An exposed phenylalanine sits on a strand of ubiquinone biosynthesis O-methyltransferase from Methanobrevibacter, beside a helix that mixes hydrophobic and charged side chains. This surface is the target of a 94-residue minibinder. Every structure and binding effect described here is computed, not measured.

Target sequence: MKKQCVGDPDQLNWVKFWQEKLENKTDKKKDWDKAAPGFYKRATKDEYKELLLDELILDEEDTVLDLGCGEGSITLPIAEKVKSITGLDSSIKMLEYLREKADEENMTNVHTIFQPIEDINHEELGNYDVVISSRSLNGVVPIKETLEEMNKIANKYVFITIFGPENWQIETEFNEFIGKEQETFPGYNYIFNILYNMGIYPNTKRLDIKEYRKYDSIEEAMDNGKFRLDLLNDEEKEKLKEYLNRILKKDPETGKLYNKKDKADWVLIWWKKEE

Starting binder: MSGLSPKEQRRLARKRSFAIGYNLYRIRQLFNNNDPDDPDAQAQVREHIQAIRELAQAPLDPKVEFPLYQQQIVDAAKAGQLEEAFRIAKERLQ

A model of the two together, with the target as the first chain:
């Protein structure tokens, strides 16, 4: 009788689990120009950005590669602390906005590379002291190859943020009431196990995000990008409106609608290069 | 016109470099949204390669970088090797 290797952690194919999870999502295509410059969200104060920047280990002589840099929300603050930073992104529009902002601030140490993350190659990019992927790996199908290239590029550190399990709390509760499952991205447990099977033993830290999403109206809350209105029929949309009216509270200072469970969940994964 | 400041020259170089990036993006979109052998799509790709050739004749911004396969398209276009640029684009920008 042939032994089934079920439940052996060293034999589990976490890369396949990651890829299958992404394939099962309804809307998995990447839009290179999905966000217009200046409409990339987040208020001027960004709790996530502050939490991440506080965790980075940077030196004034470091070269940094920022994978999935977008419009440069962390790229530009890092540029002030390091020798140079290169922002890599698949959106040419976001890279142009980033370079315009850098020029306006007279930053001479900010470079851009127009490339998808999944196409990075250490032989072409060379080495950087620190490699960062801030909320940028969640849709990357060739995840193992990407992590391998990131590790080969980095001289000192790699920092990654990825979804934690509590990113979809109110959306999950609503979908359970209507008999559906909430579609989620694969979380940090996938990345940790893939890295572990590669012989990389990273540190993990759940970022202490306290801010909740806040809305001006129920309609804005329905259209928050996580409820997937495009997958709901009219009856389900009415149930969502009723659900949100029940669970959202009004902030007495701002008048905005919120729920304490309606917040982002990001986990930092990082490791120091030993060689 | 001898009146362009170094700052204005750098700004124009940056704009040319991003214009090249927009043409590379459009080529990828054409190959992704059409049959790569469709003659109308290929004709549009060649128009974008010709635009890259024209943009690349003036100085570019060295801080706006492209990966090697994209840079090879730009270099071939700049040199007037438009069919070589097309061949690389068809292979690598899908």
């Amino acid at each position: 009788m042939k032994k089934q290797c079920v439940g052996d952690p060293d034999q589990l194919n976490w890369v396949k689990f990651w890829q299958e999870k992404l394939e099962n999502k309804t809307d998995k295509k990447k839009d290179w120009d999905k966000a217009a410059p200046g409409f990339y969200k987040r208020a001027t104060k960004d709790e996530y950005k502050e939490l991440l920047l506080d965790e980075l280990i940077l030196d004034e002589e470091d070269t940094v590669l920022d994978l999935g840099c977008g419009e440069g929300s962390i790229t530009l603050p890092i540029a002030e602390k390091v020798k140079s930073i290169t922002g890599l992104d698949s959106s040419i529009k976001m890279l142009e906005y980033l370079r315009e902002k850098a020029d306006e601030e007279n930053m001479t140490n900010v470079h851009t590379i127009f490339q998808p993350i999944e196409d990075i190659n250490h032989e072409e990019l060379g080495n950087y002291d620190v490699v960062i992927s801030s909320r940028s790996l969640n849709g990357v199908v060739p995840i193992k190859e990407t992590l391998e290239e990131m590790n080969k590029i980095a001289n000192k550190y790699v920092f990654i943020t990825i979804f934690g399990p509590e990113n979809w709390q109110i959306e999950t509760e609503f979908n359970e009431f209507i008999g559906k499952e909430q579609e989620t991205f694969p979380g940090y447990n996938y990345i940790f196990n893939i890295l572990y099977n590669m012989g990389i033993y990273p540190n993990t830290k759940r970022l202490d995000i306290k801010e909740y999403r806040k809305y001006d109206s129920i309609e804005e809350a329905m259209d928050n990008g996580k409820f997937r209105l495009d997958l709901l029929n009219d009856e389900e949309k009415e149930k969502l409106k009723e659900y949100l009216n029940r669970i959202l509270k009004k902030d007495p200072e701002t008048g905005k609608l919120y729920n304490k469970k309606d917040k982002a969940d990001w986990v930092l994964i990082w490791w120091k290069k030993e060689e | 016109m001898s009146g362009l400041s170094p700052k204005e020259q750098r700004r124009l170089a940056r704009k040319r470099s991003f214009a090249i990036g927009y043409n590379l993006y459009r080529i990828r979109q054409l190959f992704n949204n059409n049959d790569p052998d469709d003659p109308d799509a290929q004709a549009q790709v060649r128009e974008h390669i010709q635009a890259i050739r024209e943009l690349a004749q003036a100085p570019l911004d060295p801080k706006v970088e492209f990966p090697l396969y994209q840079q090879q398209i730009v270099d071939a276009a700049k040199a007037g090797q438009l069919e070589e640029a097309f061949r690389i684009a068809k292979e690598r920008l899908q």

Each design makes one swap in the incumbent, the best binder predicted so far.

## Leucine at 66

What does Phe66Leu do in the binder's loop? Its predicted effect is strongly negative. Both side chains rest against the target's Phe114, and the binder's Arg92 even gains a salt bridge to target Glu124. The contacts don't explain the loss, though leucine may be a poor substitute for ring-to-ring packing.

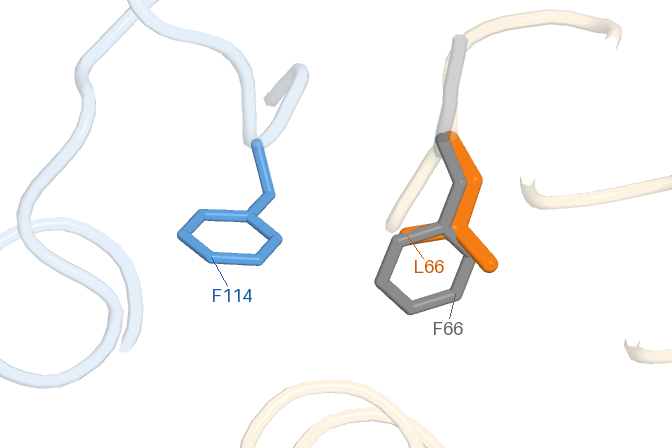
Phe66Leu beside target Phe114, with the old side chain gray, the new one orange and the target residue blue. These views use one predicted model apiece and draw its polar contacts as dashes; some don't hold up in repeat predictions, and the text doesn't count them.

## Serine at 18

How does Phe18Ser fare in the binder's first helix? It gives a far poorer predicted binder. The phenylalanine lies across Ile92, Leu95, Glu96 and Arg99 of the target's helix, while the serine design has no reliable bound position. A small, polar side chain probably leaves that patch uncovered.

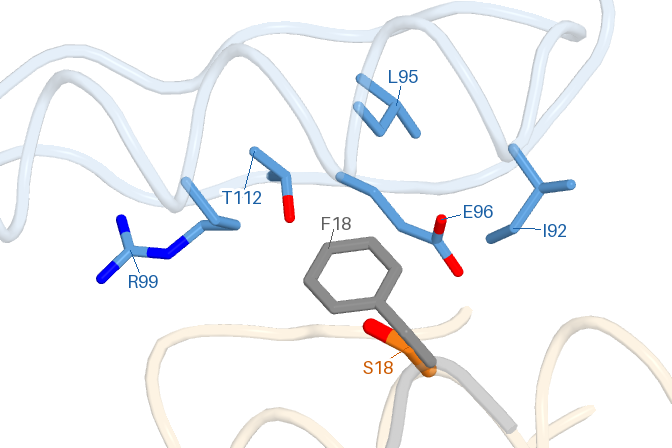
Phe18Ser with target Ile92, Leu95, Glu96 and Arg99.

## Glutamate at 66

What about an acid in the loop, Phe66Glu? The swap is computed to be highly unfavorable. The ring that met target Phe114 is gone, and the binder's placement becomes uncertain. A carboxylate is presumably a poor partner for that nonpolar surface.

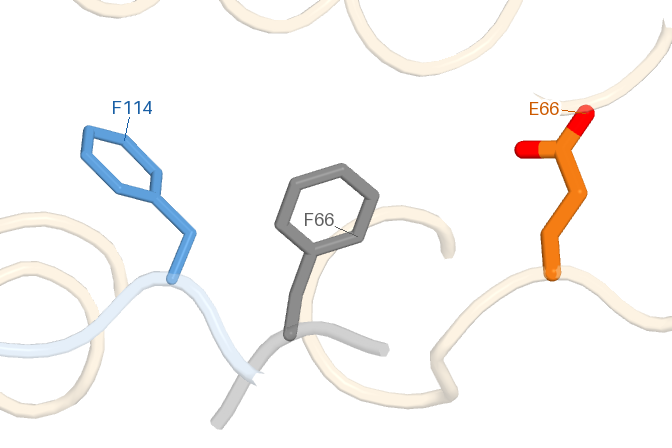
Phe66Glu laid onto the incumbent's pose, near target Phe114.

## Glutamate at 24

How does the first helix respond to Leu24Glu? Predicted binding falls sharply. The leucine only grazes target Phe114, yet with glutamate no dependable complex emerges. So slight a contact explains little; the leucine may support the binder's own fold, or the charge may be costly to bury.

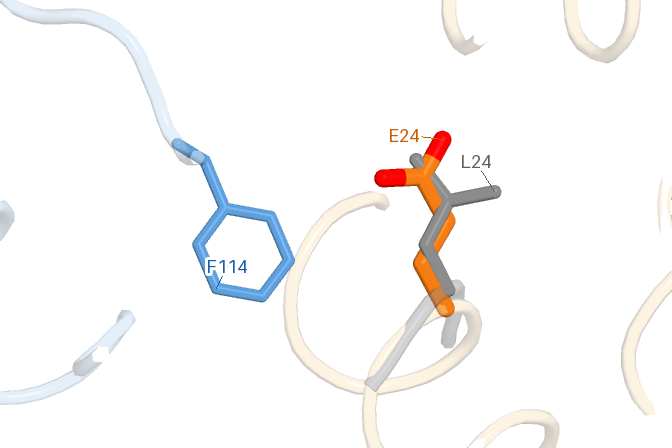
Leu24Glu overlaid on the incumbent's pose, with target Phe114.

## Tryptophan at 21

What follows when Gly21Trp adds bulk to the first helix? The predicted effect is negative. Glycine hardly reaches target Ile92 and Phe114, whereas tryptophan presses against both, plus Leu95, Thr112 and Ile113. New polar contacts appear elsewhere too, but the binder's Phe18 loses target Ile92 and Leu95. The new ring seems to crowd out its neighbor one turn away.

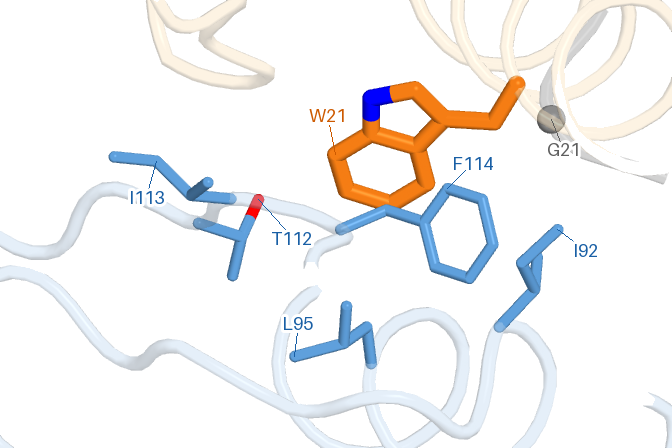
Gly21Trp among target Ile92, Leu95, Thr112, Ile113 and Phe114.

## Lysine at 18

Does the long, flexible chain of Phe18Lys suit the site? It is computed to be very unfavorable. Phenylalanine's broad contact with the target helix gives way to an uncertain docking. Lysine could in principle pair with target Glu96, but that prospect apparently cannot replace a flat hydrophobic face.

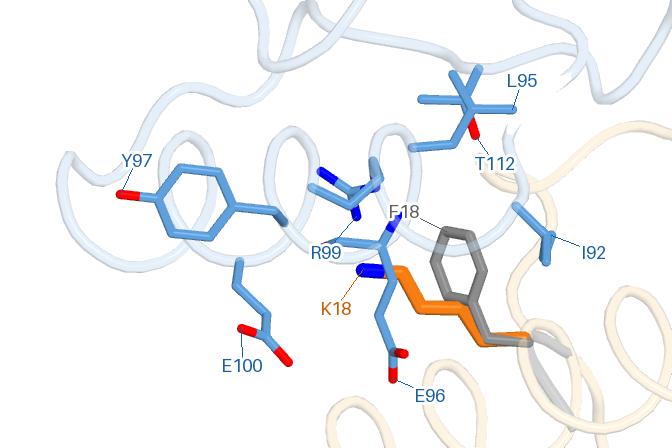
Phe18Lys laid onto the incumbent's pose, with target Ile92, Leu95, Glu96 and Arg99.

## Tyrosine at 63

What comes of Lys63Tyr in the loop? It makes a better predicted binder and becomes the incumbent. Lysine lay against target Arg99 and His111, bringing two positive charges close together. Tyrosine keeps that packing and the backbone hydrogen bond with target Thr112, and leans on target Thr108 instead of hydrogen bonding to its backbone. The binder's Arg10 also gains a salt bridge to target Asp103. Relief of charge repulsion is a likely reason for the gain.

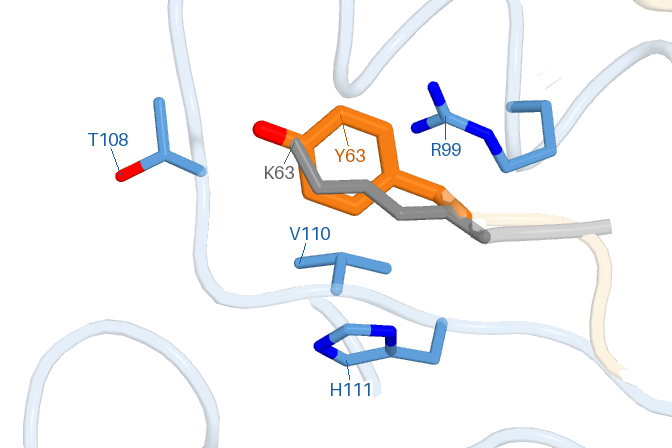
Lys63Tyr with target Arg99, Thr108, Val110 and His111.

## Lysine at 14

Does Arg14Lys, which keeps the charge, make a difference? Its predicted effect is large and negative. In the incumbent, this first-helix arginine lies along target Arg99 and Glu100. Lysine trades that packing for a salt bridge to target Asp103, suggesting that covering the helix matters more here than forming an ion pair.

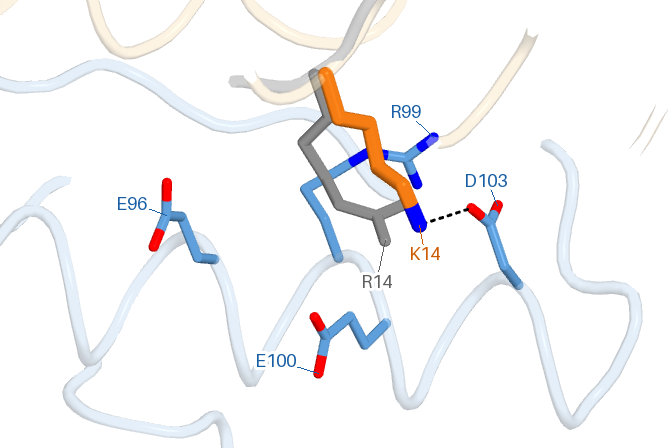
Arg14Lys facing target Glu96, Arg99, Glu100 and Asp103.

## Phenylalanine at 65

And if Glu65Phe turns a loop acid into a ring? The predicted effect is about neutral, so the incumbent stays. Phenylalanine gives up a hydrogen bond to target His111, still rests against it, and adds contact with target Ile113. The backbone bond to target Thr112 survives, and the side-chain gains and losses may simply cancel.

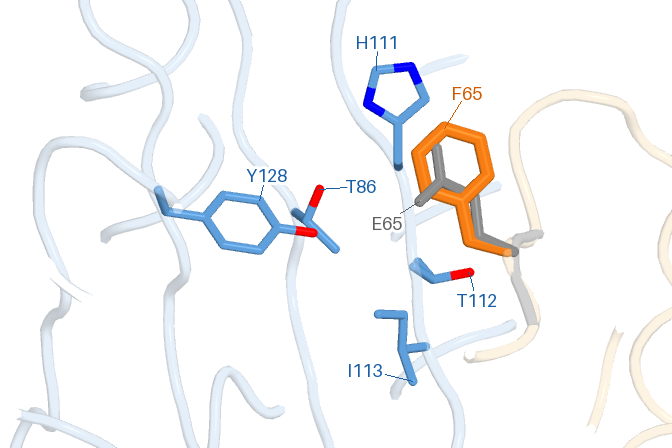
Glu65Phe near target His111, Thr112 and Ile113.

## Arginine at 18

How does Phe18Arg, with its flat, charged tip, compare? It is a much poorer predicted binder. Where phenylalanine covered target Ile92, Leu95, Glu96 and Arg99, arginine yields no trustworthy arrangement. Its charge probably suits neither the hydrophobic pair nor the target's own arginine.

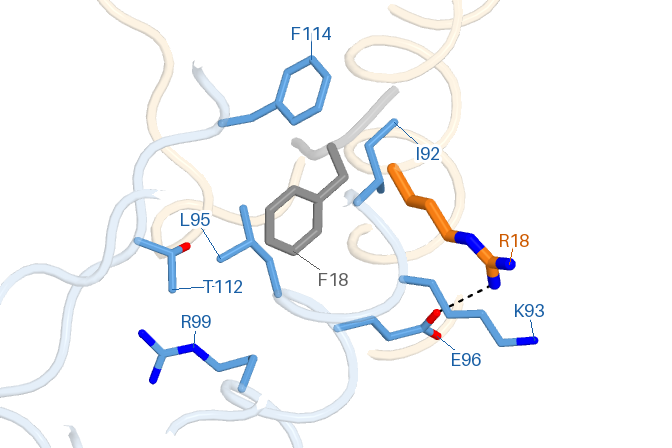
Phe18Arg alongside target Ile92, Leu95, Glu96 and Arg99.

## Alanine at 61

What happens when Asp61Ala removes a charge from the loop? The swap is computed to be strongly unfavorable. Aspartate forms a salt bridge with target Arg99, and without it the binder cannot be placed with confidence. That ion pair may anchor the loop, although aspartate could also help shape it.

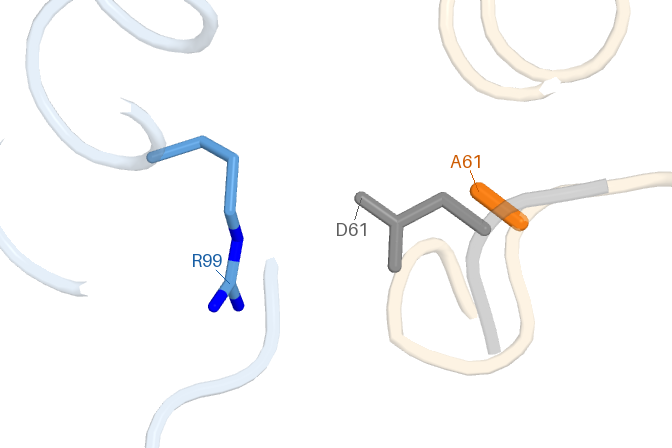
Asp61Ala opposite target Arg99.

## Tyrosine at 14

Where does Arg14Tyr lead? Its predicted effect is positive, and it joins Tyr63 in the incumbent. Packing shifts from target Arg99 and Glu100 to Glu96 and Arg99. Elsewhere, binder Lys7 gains a salt bridge to target Glu104, while binder Phe18 and Arg28 reach target Thr112 and Asp119, respectively. A neutral ring plausibly sits well on the carbon stems of the helix's charged side chains.

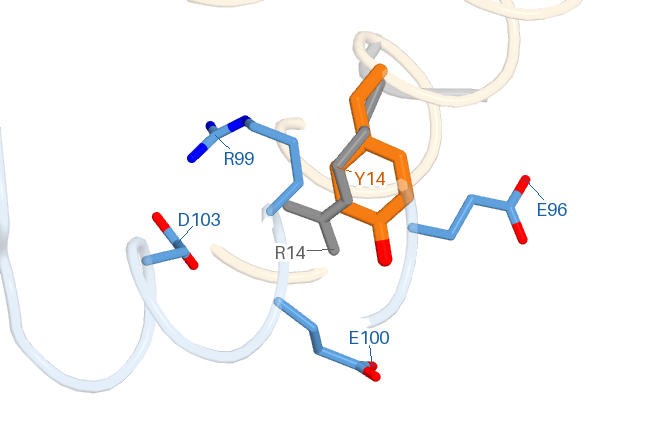
Arg14Tyr with target Glu96, Arg99, Glu100 and Asp103.

## Histidine at 14

What does the smaller ring of Tyr14His bring? The swap is computed to be unfavorable. Histidine stays against target Arg99 and hydrogen bonds to target Asp103, but leaves target Glu96. The binder also loses the Lys7 salt bridge and one backbone hydrogen bond from Tyr63. As with lysine, a polar link seems not to repay lost packing.

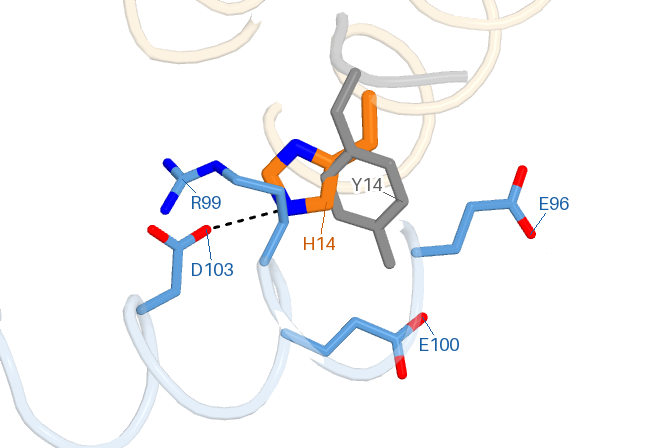
Tyr14His beside target Glu96, Arg99, Glu100 and Asp103.

## Lysine at 21

How does Gly21Lys play out? The predicted effect is heavily negative. Glycine just brushes target Phe114, and the lysine design finds no convincing fit. Taken with the tryptophan result, this suggests a tight space that tolerates bulk poorly and charge even less.

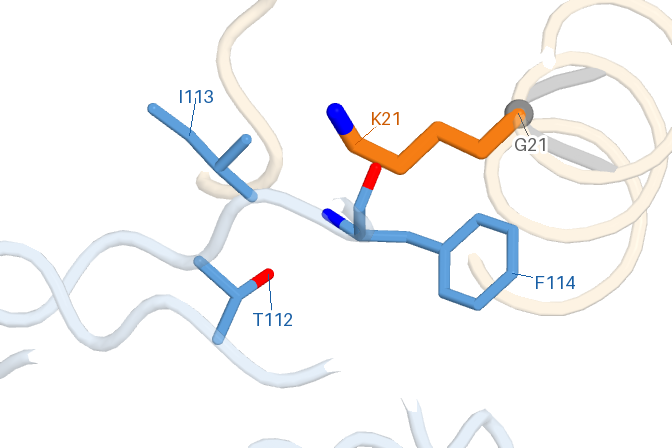
Gly21Lys laid onto the incumbent's pose, near target Thr112, Ile113 and Phe114.

## Isoleucine at 18

What of Phe18Ile, one hydrophobic residue for another? It gives a far poorer predicted binder. Isoleucine touches only target Ile92, abandoning Leu95, Glu96, Arg99 and Thr112. Binder Tyr14 gains hydrogen bonds to the target backbone, but binder Lys7 and Lys15 lose their salt bridges. All four swaps here point to a need for the ring's breadth as well as its hydrophobicity.

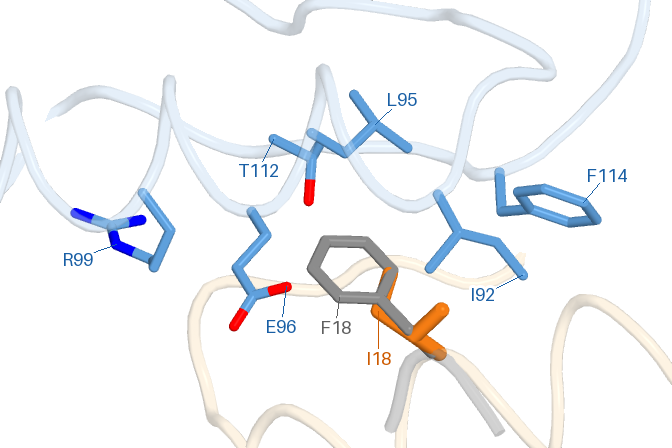
Phe18Ile with target Ile92, Leu95, Glu96, Arg99 and Thr112.

## Lysine at 68

What does Leu68Lys change in the binder's third helix? Predicted binding is about the same, and leucine stays. Both residues lie against target Glu124 and share a backbone hydrogen bond with it. Lysine forms no salt bridge, so the side chain's identity may matter little.

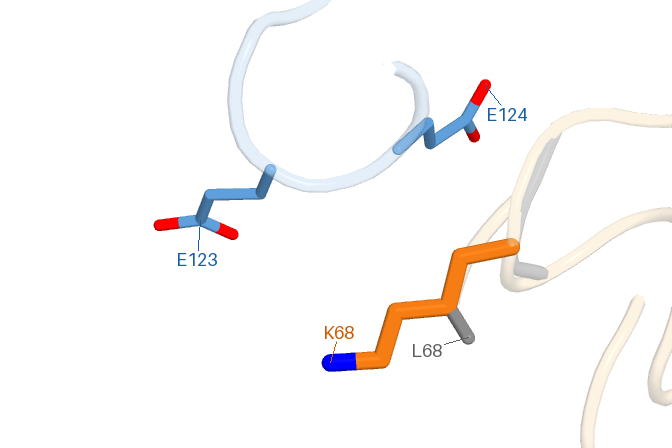
Leu68Lys next to target Glu123 and Glu124.

## What this target wants

The best design carries Arg14Tyr and Lys63Tyr. It is a far better predicted binder than the start, with a confidently modelled interface.

Final binder: MSGLSPKEQRRLAYKRSFAIGYNLYRIRQLFNNNDPDDPDAQAQVREHIQAIRELAQAPLDPYVEFPLYQQQIVDAAKAGQLEEAFRIAKERLQ

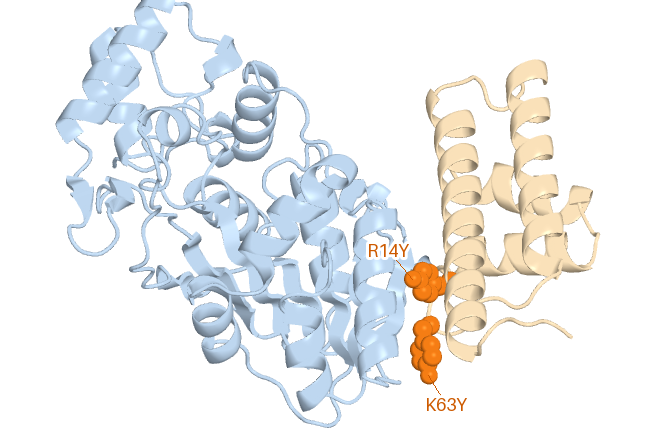
The final complex, with the target pale blue, the binder pale orange and the Arg14Tyr and Lys63Tyr side chains as orange spheres.

The predictions favor aromatic cover for the target's helix: phenylalanine at binder position 18 over target Ile92 and Leu95, with tyrosine at 14 beside it. Around target Arg99, they favor aspartate at binder position 61 and neutral tyrosines at 14 and 63 over positive charges.

Near the target's strand, they favor keeping the binder's Phe66 and Leu24, with glycine at 21 to leave room. Binder positions 65 and 68 hydrogen bond through their backbones, and each tolerates the one swap tried. The changes to avoid are removing the rings at 18 and 66, dropping the acid at 61, adding bulk or charge at 21, and putting an acid at 24.